User: How can a nanobody grip a surface where small hydrophobic patches lie among charged side chains and exposed loop backbone? That is the problem at this site on flavin reductase.

Target: MARQIDDARSFWGALGVRATGVAIITAKGESGPSGFLALSATHLAASPPTMTVSVSLTTSAYADIVSFGHFAINYLSKDALDVYERFTARDAPKGAERFTGLDYAAGETGAPVFAKTTGVLECKVEEIIERHGTALVLGTIVWAHDNEGAEPLIHFRGKLKD

Starting nanobody: QVQLVESGGGLVQPGGSLRLSCAASGISSRRYLMGWYRQAPGKQRELVARSGRVITISYADSVKGRFTISRDNDKSTVYLQMNSLKPEDTAVYYCNILIYDSSTDGAKESWGQGTQVTVSS

Here is the predicted structure of the unmutated complex.
């Protein structure tokens, strides 16, 4: 039975029908590493190799993506619960302190790259479209990291899938 | 306190040009984005253009190729060069700033008082 979507709660509920690889979007900020959890990181086109990510204009990492001109899409592996919790827990540290103690290093662009991933796509910002208080960021893939054998961390129906 | 002062509005004929200015004061952070919105009578406020520190972030589709946003970081001032003006561009134009606090994961938004642009023959 089809239903209409008329508020944010019903929107997120309806969106739960897809399984999505959990990603952390990272950038190099002036005050240290910066990032946020994203379920919206997906491809736009292969030629040129282009990814999209949606981010609220009020998310602090957005300003760092704009000033840095690059971002990395870190697709988390199953063993990355420490990273996942740092970006989702209510009492987690804010800003650059969120990265303290996590296993990451600068990628080819300088963006933070997490070790506990199935892979990482480092992107150059090409275009930003603002709609509904949200930035749709288009980025061309400039470097790719593949951690063969790693199992993905998957989000489904509002929670992590075992 | 952050304050935004717009200038440069006025009455202009179709096909004409105007340059809007917005000077910001009271900014204690280098992490901010500035932009222009507009609101025509009976319509919702809409984004016209937004600029980052170095790069332009976005334009509304209706103004692409006609309007140019630019920024003088030394004066904390953003400009909107409006060319090939049309009657549809008639609106109150508002300066907007998003300031990102390093101690939180949010942004604070402030608005100017607005400046009227009227395009009429």

Reply: It has to cover the nonpolar patches while giving partners to the polar groups it buries. All structures and outcomes here are computed, with none measured. Numbering runs sequentially along each chain rather than by an antibody scheme. Each round modifies the incumbent, the best design so far.

User: The opening round puts phenylalanine in place of Ile57, a CDR2 residue resting on target Val66 and Ile128. Would binding differ?

Reply: Essentially no, by prediction, so the start remains the incumbent. The ring covers the same residues, suggesting that this patch accepts either hydrophobic shape.

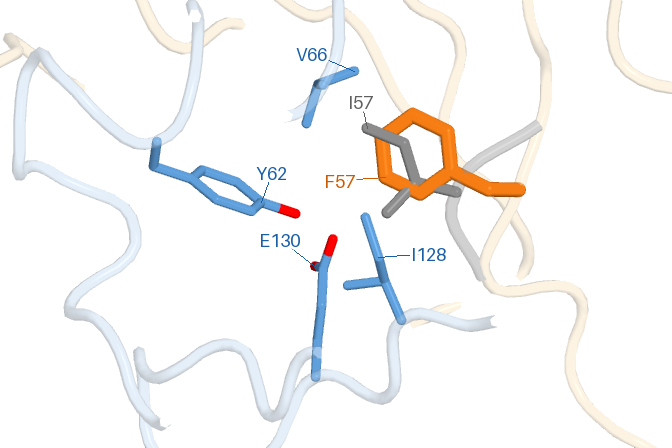
Phenylalanine (orange) in place of binder Ile57 (gray), with target Val66 and Ile128 (blue). In every panel, a dashed line is a polar contact in that particular model; a bond that most other predictions lack is treated as absent in the text.

User: How would binding shift with aspartate in place of both Gly52 and Leu98, which graze target Val66 and Leu57 respectively?

Reply: It would likely weaken greatly, and no reliable pose emerges. Carboxylates may be costly beside those nonpolar residues, though neither substitution is tested alone.

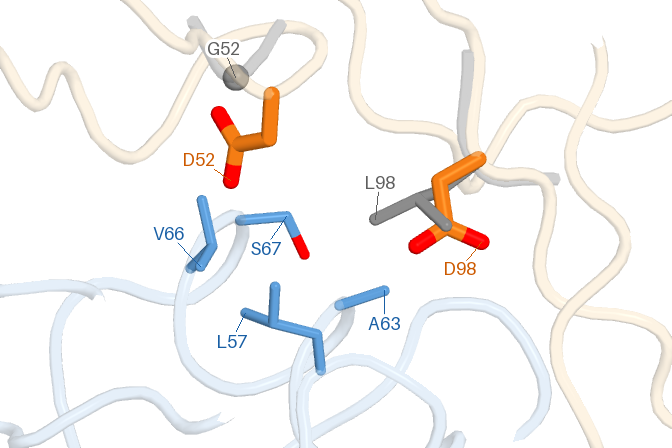
Aspartates in place of binder Gly52 and Leu98, overlaid on the earlier pose with target Leu57 and Val66.

User: Take lysine in place of Arg31, glycine in place of Arg50 and Asp105, and serine in place of Ala107. The first three form salt bridges with target Asp64, Glu130 and Arg98 respectively, while the alanine bonds to target Thr58, backbone to backbone. How does this rank?

Reply: Far below the incumbent in predicted binding, with no dependable pose. Removing two charged partners is a plausible cause, but the four effects cannot be separated.

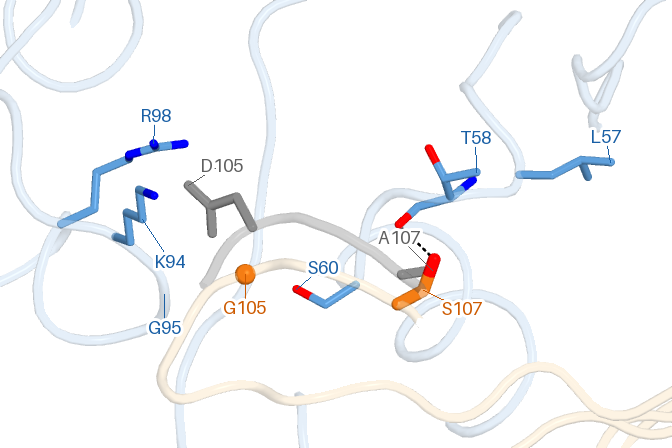
Glycine and serine in place of binder Asp105 and Ala107, with target Thr58 and Arg98.

User: Tyr100 in CDR3 hydrogen-bonds to the target's Leu57 backbone and lies against its Thr58, Thr59, Ser60 and Ala63. How does phenylalanine in place of Tyr100 fare?

Reply: Far worse in the prediction, which finds no convincing pose. Only the hydroxyl is removed, so its hydrogen bond is probably an anchor.

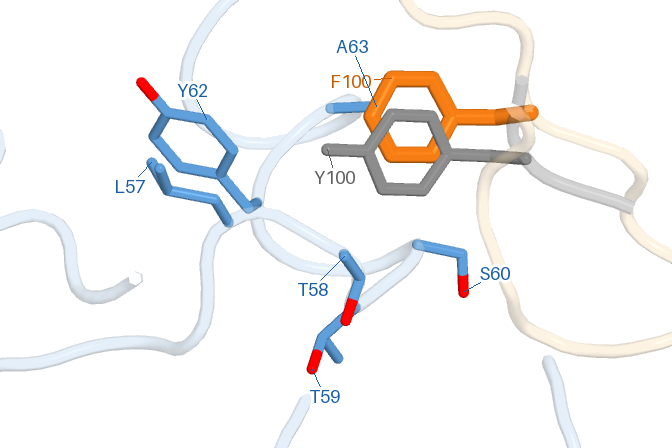
Phenylalanine in place of binder Tyr100, with target Leu57, Ser60 and Ala63.

User: Binder Asp105 hydrogen-bonds to the target's Ser60, leans on its Lys94 and pairs with its Arg98. Briefly: proline in place of Asp105?

Reply: It impairs predicted binding. Proline makes no lasting contact, and binder Ala107 loses hold of target Thr58. Both the missing charge and a stiffer loop could contribute.

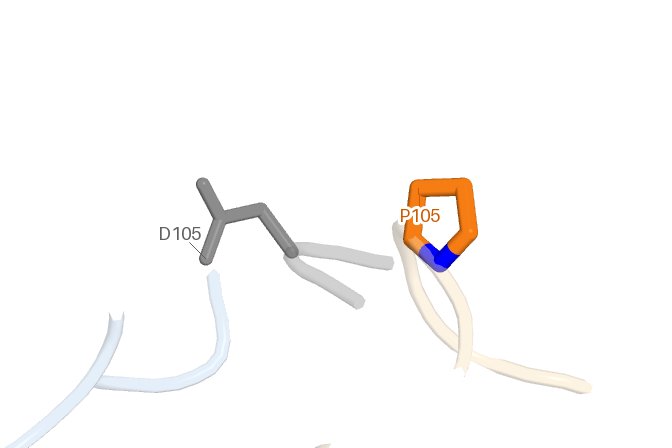
Proline in place of binder Asp105, with the old binder overlaid on the new pose.

User: Val54 in CDR2 has no steady target contact. Is lysine in place of Val54 expected to keep, gain or lose binding?

Reply: It is likely to gain a great deal, and this becomes the incumbent. Lysine has no steady partner either. Binder Ser102 gains a backbone bond to target Gly95, while binder Asp105 loses its bond to target Ser60. These contacts do not explain so large a gain.

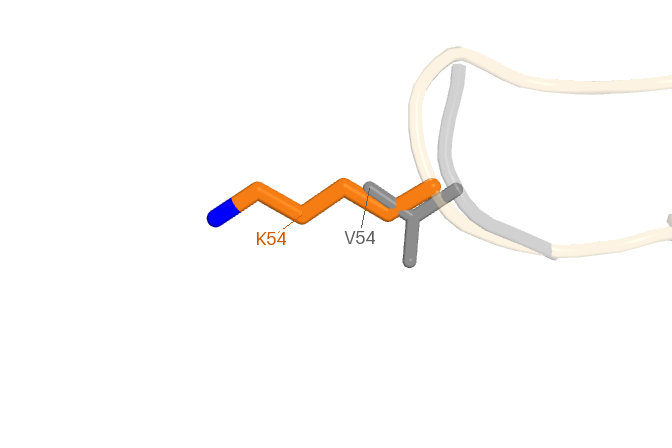
Lysine in place of binder Val54.

User: Next come serine in place of Arg31, asparagine in place of Arg50, threonine in place of Ser58 and valine in place of Tyr100. The arginines pair with target Asp64 and Glu130, the old serine bonds to that glutamate, and the tyrosine holds the target's Leu57 loop. Would binding differ?

Reply: Yes, it is predicted to be much weaker, with no trustworthy pose. Losing two salt bridges and the tyrosine could mask anything the threonine does.

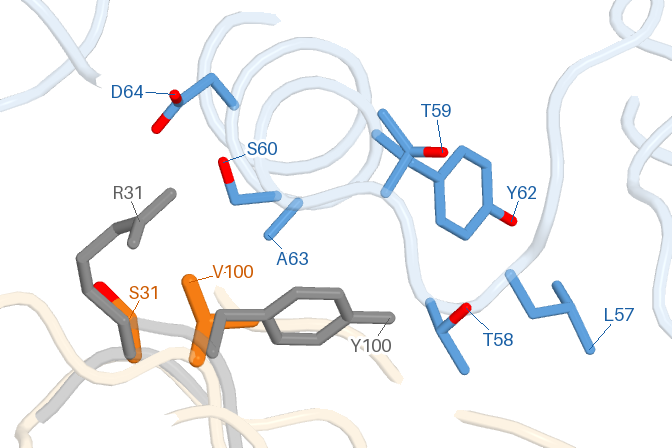
Valine and serine in place of binder Tyr100 and Arg31, overlaid on the earlier pose with target Leu57 and Asp64.

User: How would binding shift with valine in place of Ile99, which has no regular target partner?

Reply: It would probably not shift, and the incumbent stays. Valine also makes no steady contact, so the lost carbon seems unimportant.

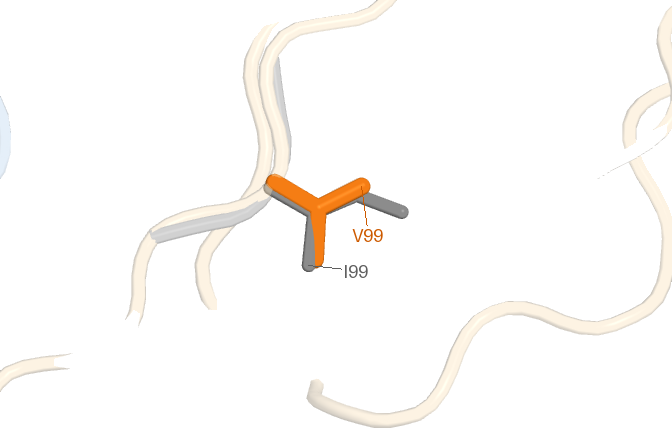
Valine in place of binder Ile99.

User: Binder Arg30, initially paired with target Glu30, has no stable contact in the incumbent, and binder Ser58 bonds to target Glu130. How does serine in place of Arg30 with threonine in place of Ser58 rank?

Reply: Above the incumbent in predicted binding, so both carry forward. The new serine brushes target Glu30, while the threonine bonds to the target's Ile128 backbone and rests against its Glu130. The added methyl may improve the fit on that strand, though either substitution could be responsible.

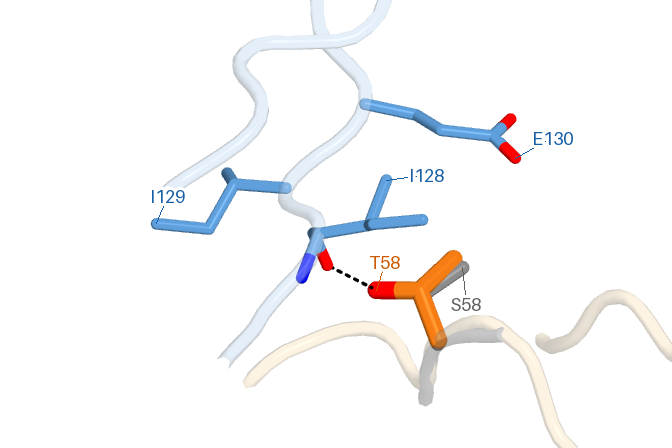
Threonine in place of binder Ser58, with target Ile128 and Glu130.

User: How does alanine in place of Tyr100, still bonded to the target's Leu57 backbone, fare?

Reply: Far worse, as modelled. Alanine keeps contact only with target Ser60, and binder Arg31 loses its bond to that residue's backbone. A methyl apparently cannot replace the ring and hydroxyl.

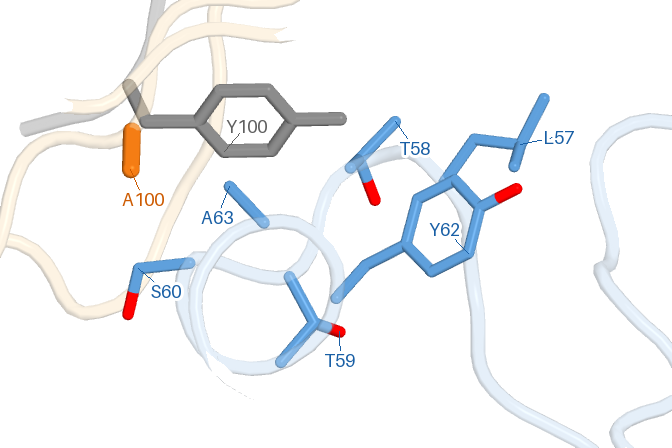
Alanine in place of binder Tyr100, with target Leu57 and Ser60.

User: Binder Asp105 now bonds to the backbone of target Ser60 and Gly95, besides contacting target Lys94 and Arg98. Briefly: leucine in place of Asp105?

Reply: It severely impairs computed binding. Of those contacts, only the one with Lys94 survives. Leucine has a similar shape, which points to the carboxylate as what matters.

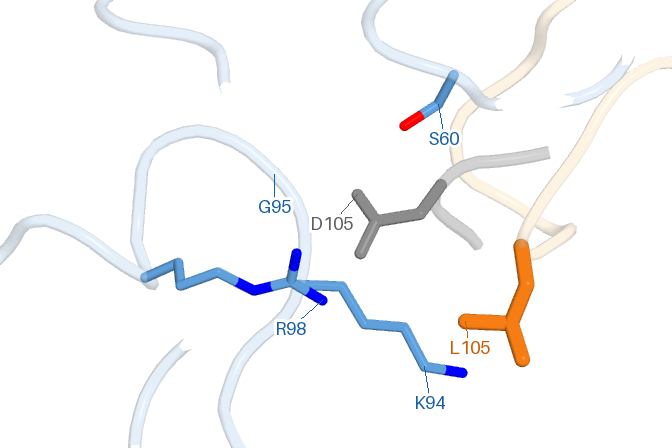
Leucine in place of binder Asp105, with target Lys94 and Arg98.

User: Consider valine in place of Thr56 and Ala107, arginine in place of Ser103 and aspartate in place of Gly106. The threonine has no steady contact, the alanine holds target Thr58, the serine skims target Lys94, and the glycine skims target Thr58 and Ser60. Is binding kept, gained or lost?

Reply: A gain is expected, making this the incumbent. Binder Val107 touches target Thr58 without the former backbone bond. The binder's Ser30, Arg31 and Leu98 gain contacts with target Glu30, Ser60 and Leu57 respectively, while its Tyr100 loses some packing. The loops may settle better overall, but no single substitution earns the credit.

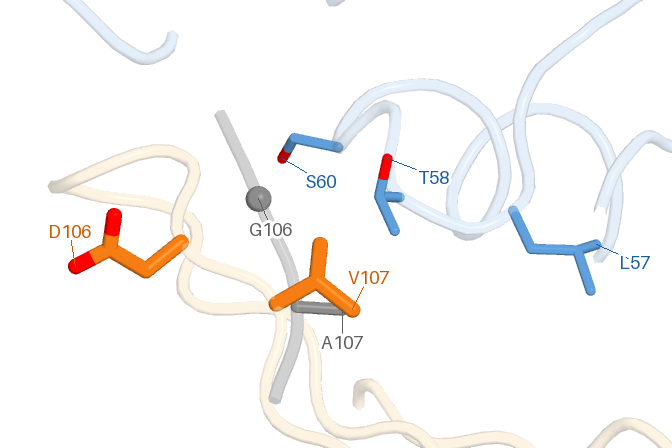
Valine and aspartate in place of binder Ala107 and Gly106, with target Thr58 and Ser60.

User: Binder Ile55 sits against target Val66, and binder Tyr100 against target Leu57, Ser60 and Ala63. Would threonine in place of Ile55 with arginine in place of Tyr100 bind differently?

Reply: Yes, far more weakly by prediction, and without a credible pose. That fits the other tyrosine replacements, though a more polar neighbour for target Val66 may also hurt.

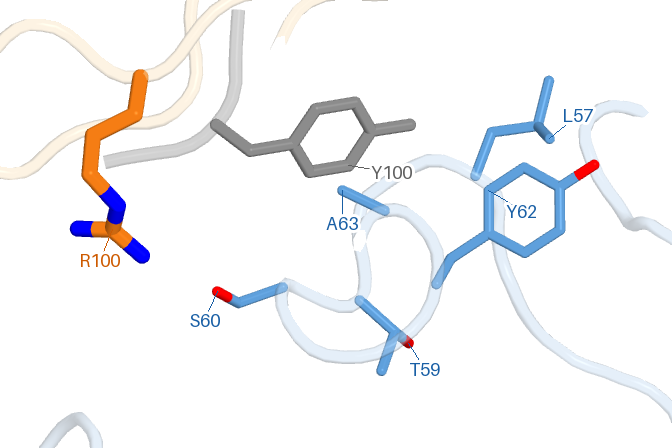
Arginine in place of binder Tyr100, overlaid on the earlier pose with target Leu57 and Ala63.

User: How would binding shift with glutamine in place of Arg103, which lightly touches target Lys94 and Gly95?

Reply: Probably no shift is to be expected, so arginine stays. Glutamine grazes the same residues, suggesting that positive charge is unnecessary here.

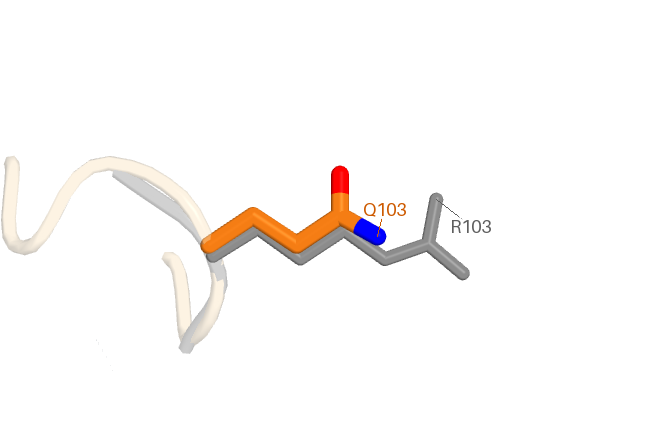
Glutamine in place of binder Arg103.

User: Binder Ser102 skims target Ser31, Gly95 and Ala96, while binder Asp105 engages target Ser60, Lys94, Gly95 and Arg98. How does aspartate in place of Ser102 with methionine in place of Asp105 rank?

Reply: Below the incumbent in modelled binding. Methionine packs against the site but loses the hydrogen bonds and salt bridge. The new aspartate only brushes target Ser31, so relocating the charge apparently fails to compensate.

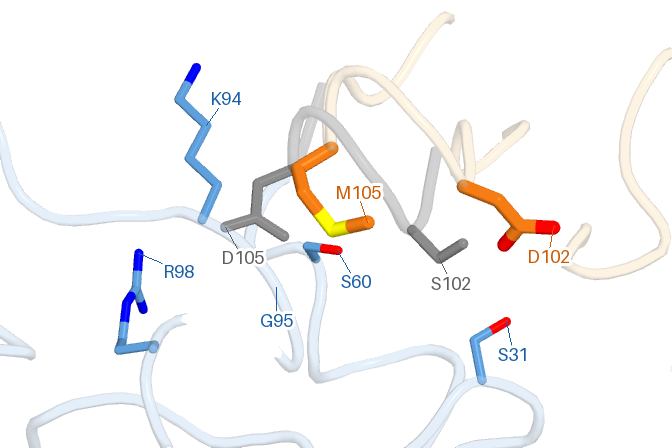
Methionine and aspartate in place of binder Asp105 and Ser102, with target Ser31 and Arg98.

User: How does glutamate in place of Arg103 with valine in place of Thr104 fare? Both old residues graze target Lys94.

Reply: Much worse, by prediction. Both new residues remain peripheral, yet binder Arg31, Leu98 and Asp105 each lose a contact. Another acid in an already acidic loop might alter its shape, as might the valine.

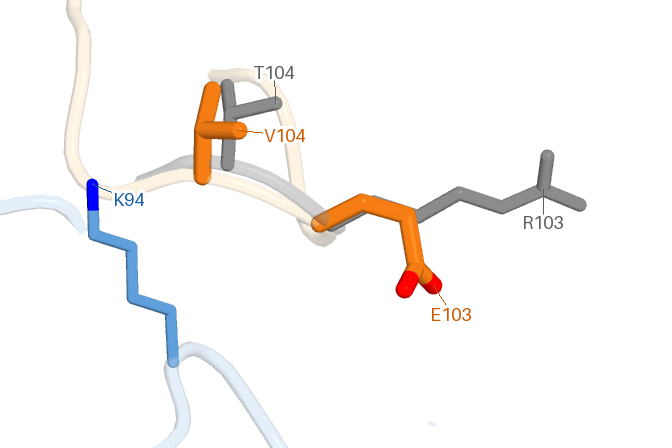
Glutamate and valine in place of binder Arg103 and Thr104, with target Lys94.

User: Take valine in place of Lys54 and serine in place of Thr58, Asp101 and Arg103. The threonine holds target Ile128 and Glu130, while the others skim target Ser67, Ser60 and Lys94 respectively. Briefly, the effect?

Reply: It sharply impairs predicted binding. Binder Ser58 hardly reaches the strand, and binder Arg31 and Asp105 lose bonds to target Ser60. Three substitutions reverse changes from favorable rounds, which may explain the drop, but their shares are unknown.

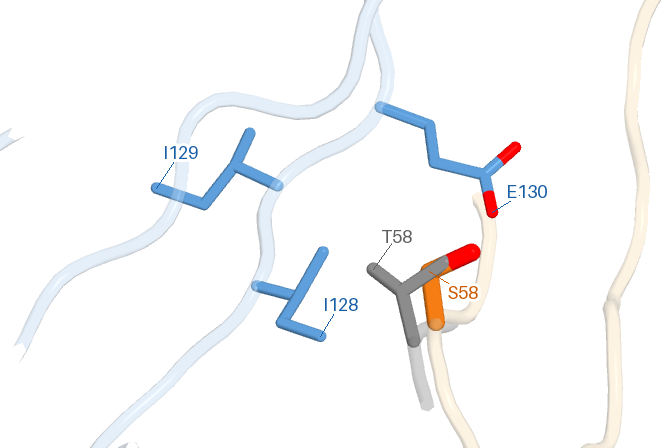
Serine in place of binder Thr58, with target Ile128 and Glu130.

User: Consider glycine in place of Ser30, proline in place of Arg50 and Val107, and phenylalanine in place of Tyr100. The old residues contact target Glu30, Glu130, Thr58 and Leu57 respectively. Is binding kept, gained or lost?

Reply: A large loss is expected, with no reliable pose. Removing the tyrosine hydroxyl could suffice, and the prolines may also distort the backbone.

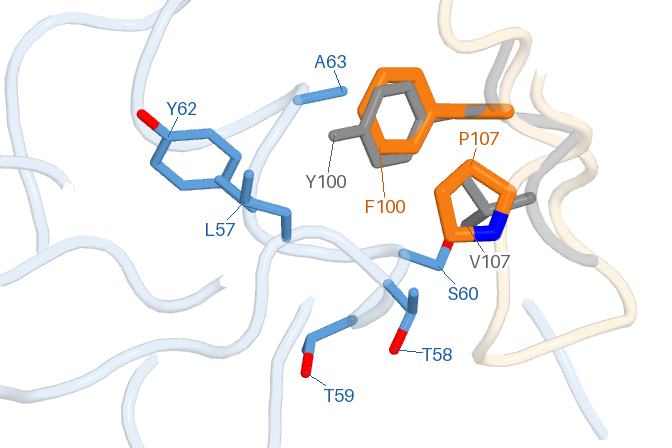
Phenylalanine and proline in place of binder Tyr100 and Val107, overlaid on the earlier pose with target Leu57 and Thr58.

User: Which design is best overall?

Reply: The incumbent carrying Ser30, Lys54, Val56, Thr58, Arg103, Asp106 and Val107. It has a confidently modelled interface and far better predicted binding than the start.

Its sequence: QVQLVESGGGLVQPGGSLRLSCAASGISSSRYLMGWYRQAPGKQRELVARSGRKIVITYADSVKGRFTISRDNDKSTVYLQMNSLKPEDTAVYYCNILIYDSRTDDVKESWGQGTQVTVSS

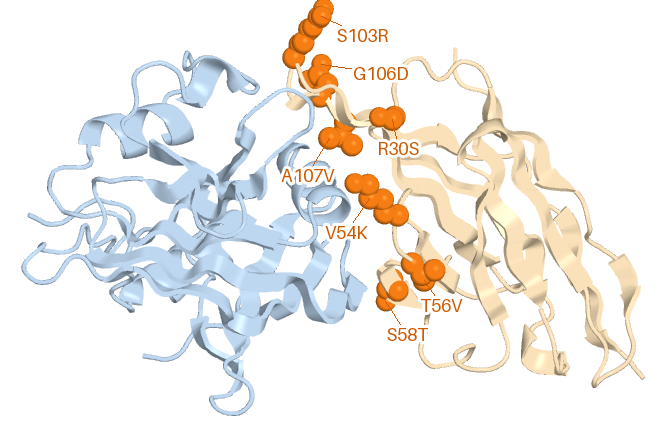
The final complex, with the target pale blue, the binder pale orange and side chains differing from the start as orange spheres.

User: What does this target want from a binder?

Reply: The predictions most clearly favor two CDR3 residues: Tyr100, whose hydroxyl appears to hold the target's Leu57 backbone, and Asp105, whose carboxylate meets target Arg98. Lysine at binder position 54 is also strongly favored over valine, for unclear reasons.

With less direct evidence, they favor binder Arg31 and Arg50 opposite target Asp64 and Glu130, and binder Thr58 against the target's Ile128 strand. Hydrophobic side chains at binder positions 33, 55 and 57 cover target Tyr62, Val66 and Ile128, with isoleucine or phenylalanine serving equally at 57.

They argue against replacing binder Tyr100 or Asp105, even with similar shapes, and more tentatively against acids at binder positions 52, 98 and 103.